The target was the small subunit of bacterial 3-isopropylmalate/(R)-2-methylmalate dehydratase.

Target sequence: MKLQGKSWKFGNGLGATDLVSSDYDKLGMTHDWDGCAQHLLEKVDPGFLGKMRRGDILIAGTRLGAGHAHYYMTAIMGCKHAGISGILCESVNTLFQRAAIDAGYPVWPLPGISDFVRDGDELEIDLATGMATNKTTGEIKQFTPIPELIRDILNAGNSLNWALTLAV

Starting binder, a minibinder: MSEKNEIKLKIAKGYLKVLNEKDELFDILAFALENMFEKYGFDIDKDELKESKKDEEKYKEFLKKVLRKIIKELE

In silico complex, binder last:
Amino acid sequence: MKLQGKSWKFGNGLGATDLVSSDYDKLGMTHDWDGCAQHLLEKVDPGFLGKMRRGDILIAGTRLGAGHAHYYMTAIMGCKHAGISGILCESVNTLFQRAAIDAGYPVWPLPGISDFVRDGDELEIDLATGMATNKTTGEIKQFTPIPELIRDILNAGNSLNWALTLAV
Amino acid sequence: MSEKNEIKLKIAKGYLKVLNEKDELFDILAFALENMFEKYGFDIDKDELKESKKDEEKYKEFLKKVLRKIIKELE
């Protein structure tokens, strides 16, 4: 499983409500994921949707998903449906991470990722091997591979779909 | 059998297999499983659930017990 796209770099403490404001939780609660996606980073980086491309990657610092949020799905599914291929970070709030994985969305800590890319760099990373290439600088770095169980859930699209494949 | 019950049976069989075969990443699996309990209306004793969470091994065995019960009832 490979992620490949432009890296959009953010700092420490990027919360779920920074990704998609809780003002849009009604959209999340009615599963209007495309509606959630239309507000991606609206307050933190206005115009982001106009400059991103499908497959692009968010790079965060420490404490991704920090703060209290009852409806992580607004942010998670907003990122997913906007076409952000995943979020890599220095560290992540465990409840936010679990909710993302449950939804089949790659949110994973790779310590050192912030120093490996600059904002706007083209990143390629194989989550199965942990091998990353900064295609802009030509640098290559080995990160810890994401566990096979997690990759199986992500490849199934969400944990429900994954569970149903096990019963067959 | 209802469509909802068919889904519950599939969930129960799939998760029981994984919980028996794998010990890693239990916290992620348990989180996902409890969400499915809510979504598909699994009949869960909430007091027993809460008590089981005081010890990871008891929590794991409680989840397996729920899954085995559903399989037995619906198969």

All structures and binding effects here were predicted rather than measured, and could be mistaken.

## Step 1: position 15

The first swap was Y to F at position 15, in the binder's first helix, where Y15 rested against target W162 and A163. On a quick pass, it seemed to help predicted binding, and the variant became the parent. F15 kept both contacts, and binder M36 gained target A163. This nonpolar patch probably suited a ring without a hydroxyl.

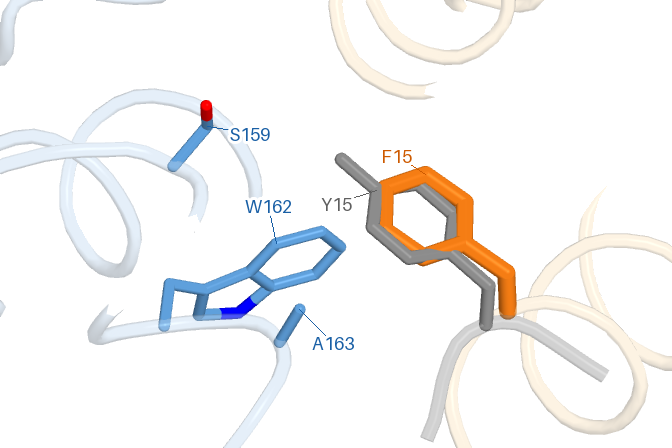
Y to F at position 15 near target S159, W162 and A163, with the old side chain gray, the new one orange and the target's residues blue. These views use one predicted model apiece and draw its polar contacts as dashes; the description keeps to bonds found in a majority of the models.

## Step 2: position 36

Next came M to F at position 36, in the second helix, where M36 touched target S159, L160 and A163. The variant showed far better predicted binding and was kept. F36 touched only L160, while binder I11 gained target L164 and binder K39 gained L160. Binder F15 lost target W162, and binder Y40 lost L160. The rigid ring may have improved the fit around L160.

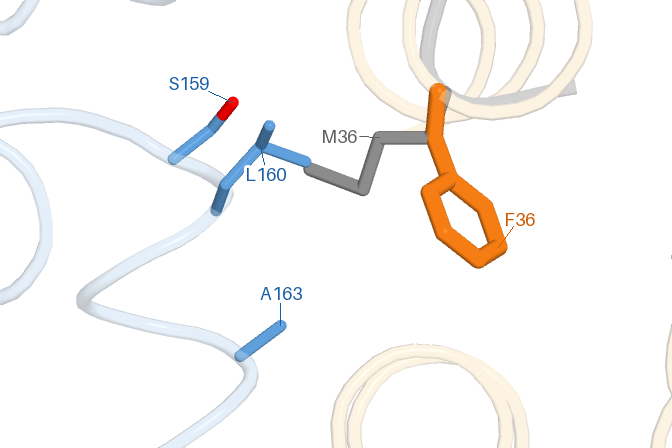
M to F at position 36, with target S159, L160 and A163.

## Step 3: position 10

K to Q at position 10 changed a first-helix residue lying against target L164 and A167. In the predictions it roughly matched the parent, which stayed. Q10 retained only A167, suggesting that neither the charge nor this L164 contact was essential.

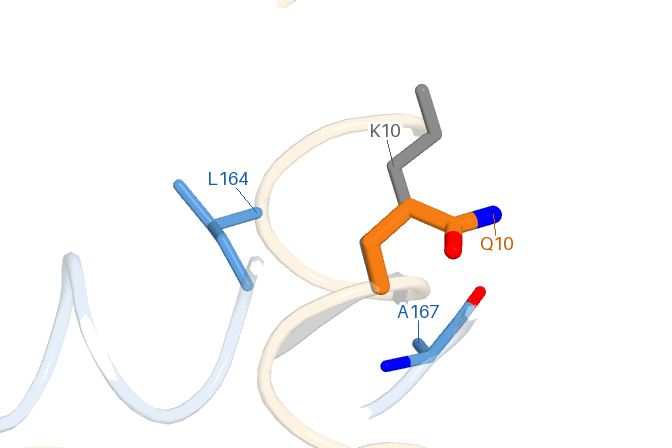
K to Q at position 10, with target L164 and A167.

## Step 4: position 35

N to D at position 35 replaced the second helix's hydrogen-bond partner for target D102. The model rated it highly detrimental to binding, and it was dropped. D35 still touched D102, but the hydrogen bond was gone and two negative charges sat close together, probably repelling each other.

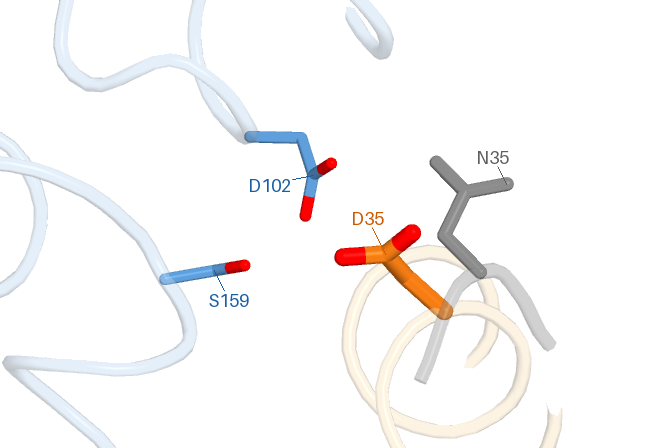
N to D at position 35, with target D102 and S159.

## Step 5: position 22

K to Y at position 22 altered a loop residue that grazed target L149. Predicted affinity was reduced, so the parent stayed. Y22 made no lasting target contact, and losing such a faint touch hardly explained the drop.

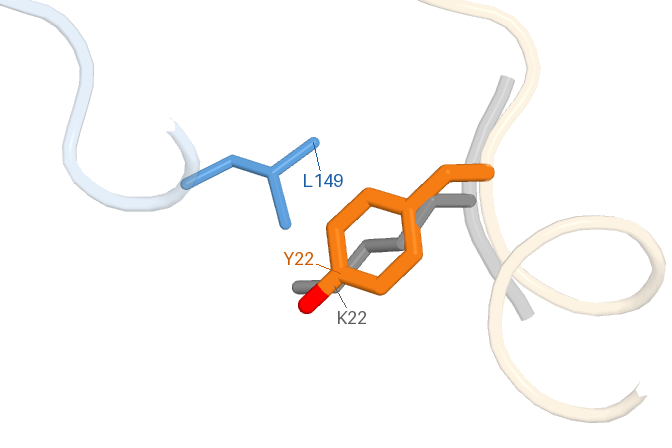
K to Y at position 22, with target L149.

## Step 6: position 24

E to R at position 24 reversed the charge of another loop residue brushing target L149. Modelled affinity moved sharply downward, and the swap was discarded. R24 still brushed L149, but binder I28 lost target I101. The new charge may have disturbed the loop and the adjoining helix.

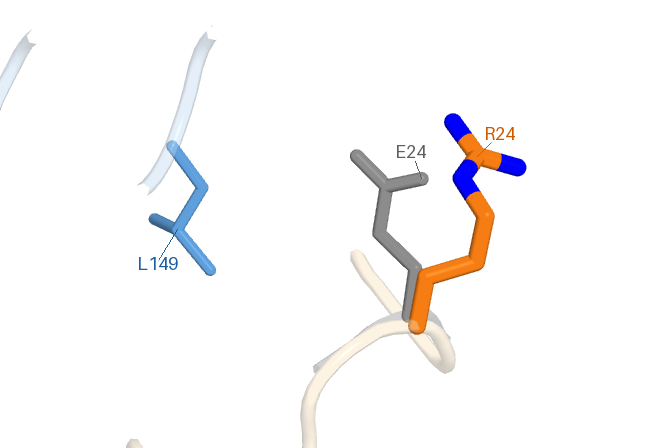
E to R at position 24, with target L149.

## Step 7: position 29

The swap L to I at position 29 involved a second-helix residue touching target L149 and W162. At first look it seemed to help predicted binding, and it was carried forward. I29 held only L149. Its different branching may have fitted better, though the contacts did not show why.

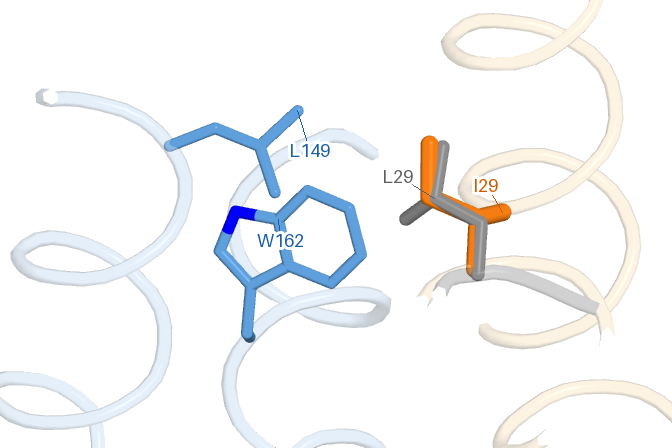
L to I at position 29, with target L149 and W162.

## Step 8: position 22

K to Y at position 22 was tried on the new parent, where K22 had no persistent target contact. The variant showed poorer predicted binding and was dropped. Y22 also stayed off the target, while binder I29 picked up target W162. The contacts left the decline unexplained.

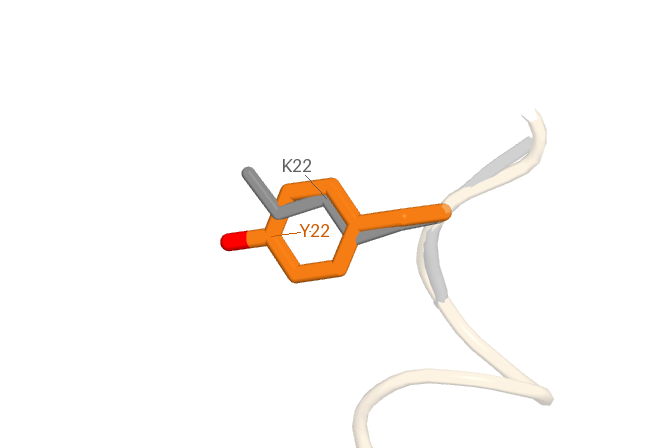
K to Y at position 22, with no target residue close enough to draw.

## Step 9: positions 10, 18 and 35

This step combined K to I at position 10, V to T at position 18 and N to M at position 35. K10 had touched target L164 and A167, first-helix V18 had touched target W162 and L166, and N35 had hydrogen-bonded to target D102. The set badly underperformed the parent in the predictions and was discarded. It could not be placed reliably on the target. Losing the N35 amide was a plausible cause, but no swap was isolated.

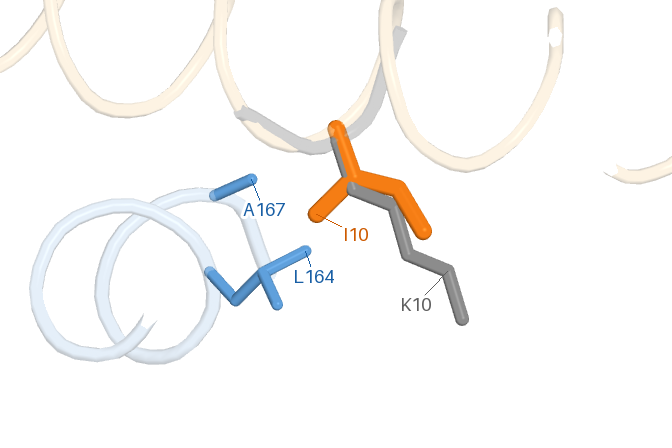
K to I at position 10, with target L164 and A167.

## Step 10: position 35

N to L at position 35 put a similarly sized hydrocarbon in place of the amide bonded to target D102. It was predicted to be very harmful to binding, so N35 stayed. L35 touched D102 without a hydrogen bond, and binder F15 regained target W162. Since both D and L fared poorly, D102 probably needed a hydrogen-bond donor here.

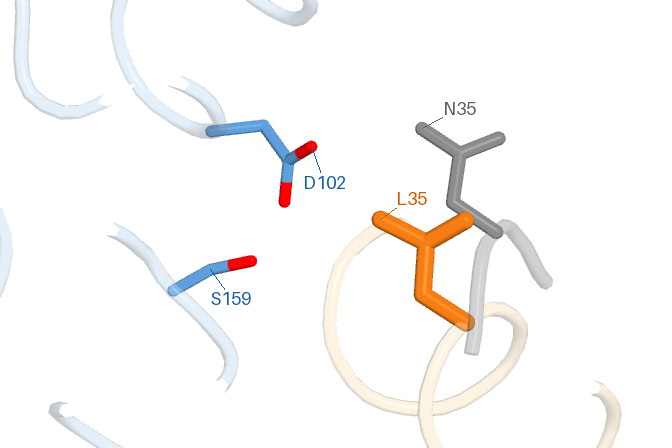
N to L at position 35, with target D102 and S159.

## Step 11: positions 17, 32 and 44

The swaps were K to E at position 17, A to I at position 32 and I to V at position 44. First-helix K17 skimmed target L166, second-helix A32 skimmed target D102 and S159, and loop residue I44 had no regular target contact. Computed affinity fell, and the set was dropped.

I32 pressed against D102 and S159, while E17 and V44 behaved like their predecessors. Binder F15 and I29 gained target W162, and binder F36 gained S159. However, binder I11 lost target L160 and L164, and F15 lost L160. Extra bulk at 32 might have shifted the helices, though the swaps were not separated.

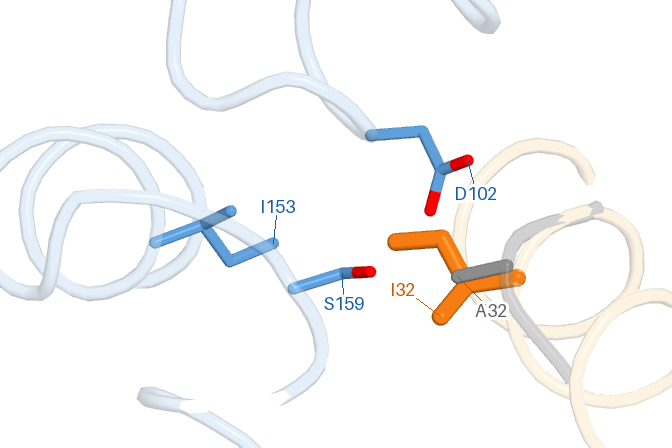
A to I at position 32, with target D102, I153 and S159.

## Step 12: positions 18, 25 and 55

Here V to A at position 18 came with L to G at position 25 and D to N at position 55. V18 had touched target W162 and L166, and loop residue L25 had touched target P147, L149 and I150. D55, in another loop, made no stable target contact. Predicted affinity moved upward, and all three were kept.

A18 retained W162, G25 only brushed L149, and N55 stayed clear. Binder K22 now rested on L149, and binder I29 on W162. Smaller side chains perhaps let their neighbors settle closer, but no single swap could be credited.

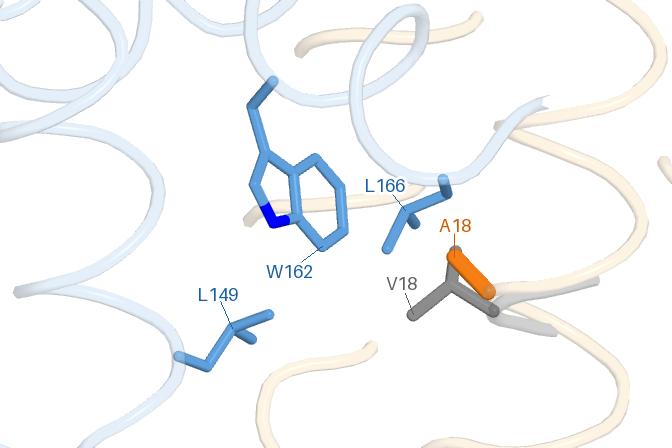
V to A at position 18, with target L149, W162 and L166.

## Step 13: positions 10, 17 and 32

This step made K to M at position 10, K to G at position 17 and A to H at position 32. K10 had lain against target L164 and A167, K17 against L166, and A32 lightly against D102 and S159. The set seemed to hurt predicted binding severely and was dropped. No dependable bound structure emerged. Glycine can weaken a helix and histidine could have crowded the interface, but the cause remained open.

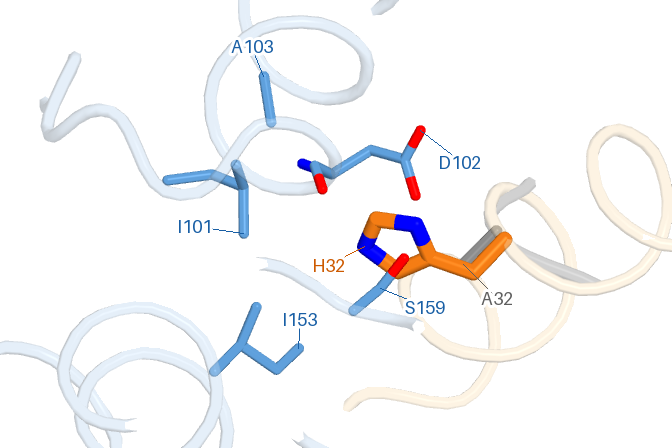
A to H at position 32, laid onto the parent's pose, with target I101, D102, A103, I153 and S159.

## Step 14: position 15

F to L at position 15 removed a ring that by now touched target L160 and A163. The variant showed weaker predicted binding, so F15 stayed. L15 reached only A163, and binder K22 lost target L149. Leucine was probably too small to span the patch.

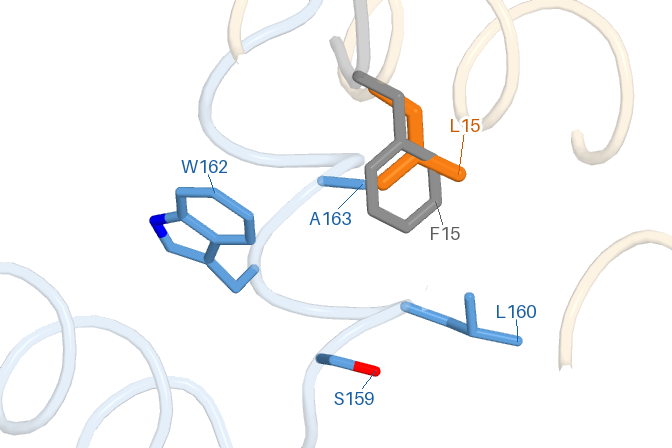
F to L at position 15, with target S159, L160, W162 and A163.

## Step 15: position 28

I to W at position 28 enlarged a second-helix residue touching target R98 and I150. Its predicted binding was about level with the parent's, and I28 stayed. W28 kept both contacts and added target Q97, I101, W108 and L149, while binder K22 lost L149. There was apparently room for the ring, but little to gain from it.

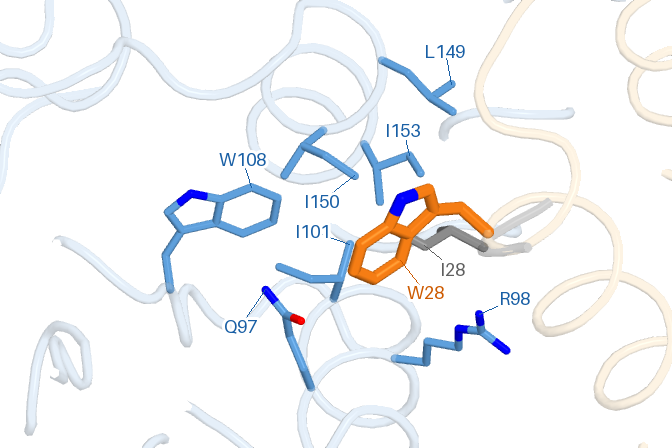
I to W at position 28, with target Q97, R98, I101, W108, L149, I150 and I153.

## Step 16: position 31

F to R at position 31 replaced a second-helix ring lying across target R98, A99 and D102. It was modelled as detrimental to binding and dropped. R31 kept R98 and A99 but lost D102, and binder K22 lost target L149. Arginine likely covered this surface less well, and brought positive charge near R98.

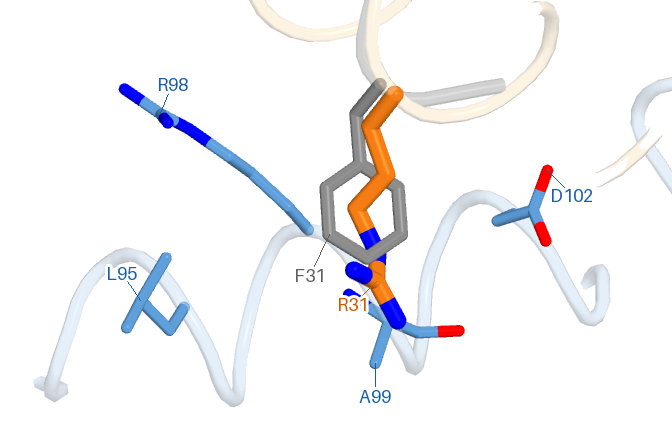
F to R at position 31, with target L95, R98, A99 and D102.

## Step 17: position 10

K to R at position 10 preserved the charge of the residue touching target L164 and A167. Predicted affinity was essentially unchanged, and the parent stayed. R10 held only L164. Taken with the glutamine result, this suggested that either contact was enough.

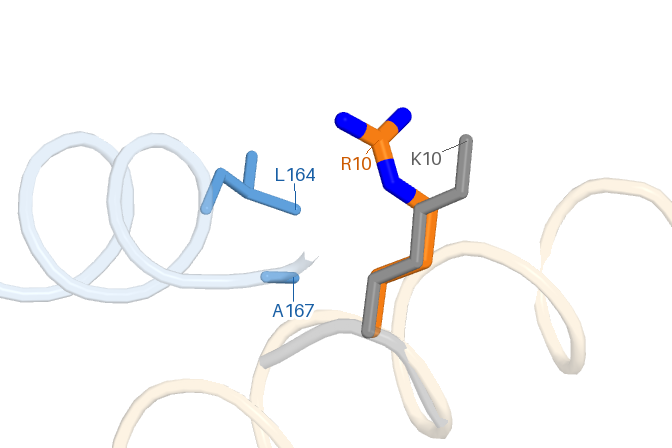
K to R at position 10, with target L164 and A167.

## Step 18: position 27

D to E at position 27 lengthened the second-helix acid that formed a salt bridge with target R98. Computed affinity hardly moved, and D27 stayed. E27 touched R98 without the bridge, and binder K22 lost target L149. The bridge itself probably contributed little.

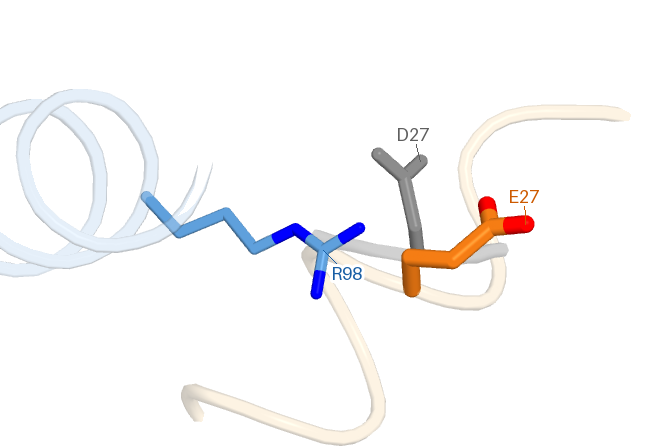
D to E at position 27, with target R98.

## What the predictions favored

The best design came from step 12 and carried F15, A18, G25, I29, F36 and N55. Its predicted binding was far better than the starting binder's, with a confidently modelled interface.

Final sequence: MSEKNEIKLKIAKGFLKALNEKDEGFDIIAFALENFFEKYGFDIDKDELKESKKNEEKYKEFLKKVLRKIIKELE

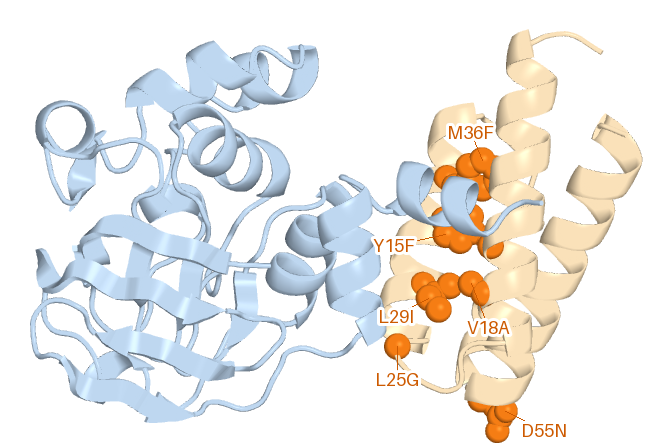
The final complex, with the target pale blue, the binder pale orange and side chains that differ from the start as orange spheres.

The predictions favored nonpolar side chains over the target's L149 to L164 surface: phenylalanine at binder positions 15 and 36, and isoleucine at 29, with the untested I11 alongside. Opposite target R98, A99 and D102, they favored the ring of F31 and the hydrogen-bonding amide of N35. Small residues at binder positions 18 and 25 did well, though only as part of a set. Position 10 accepted K, Q or R, position 27 either acid, and position 28 I or W.

Among binder swaps, the predictions argued most strongly against D or L at 35 and R at 24, and also against Y at 22, L at 15 and R at 31. Enlarging A32 was suspect, but was only tried in combinations. Throughout, a good fit and a suitable partner for target D102 seemed to matter more than extra contacts.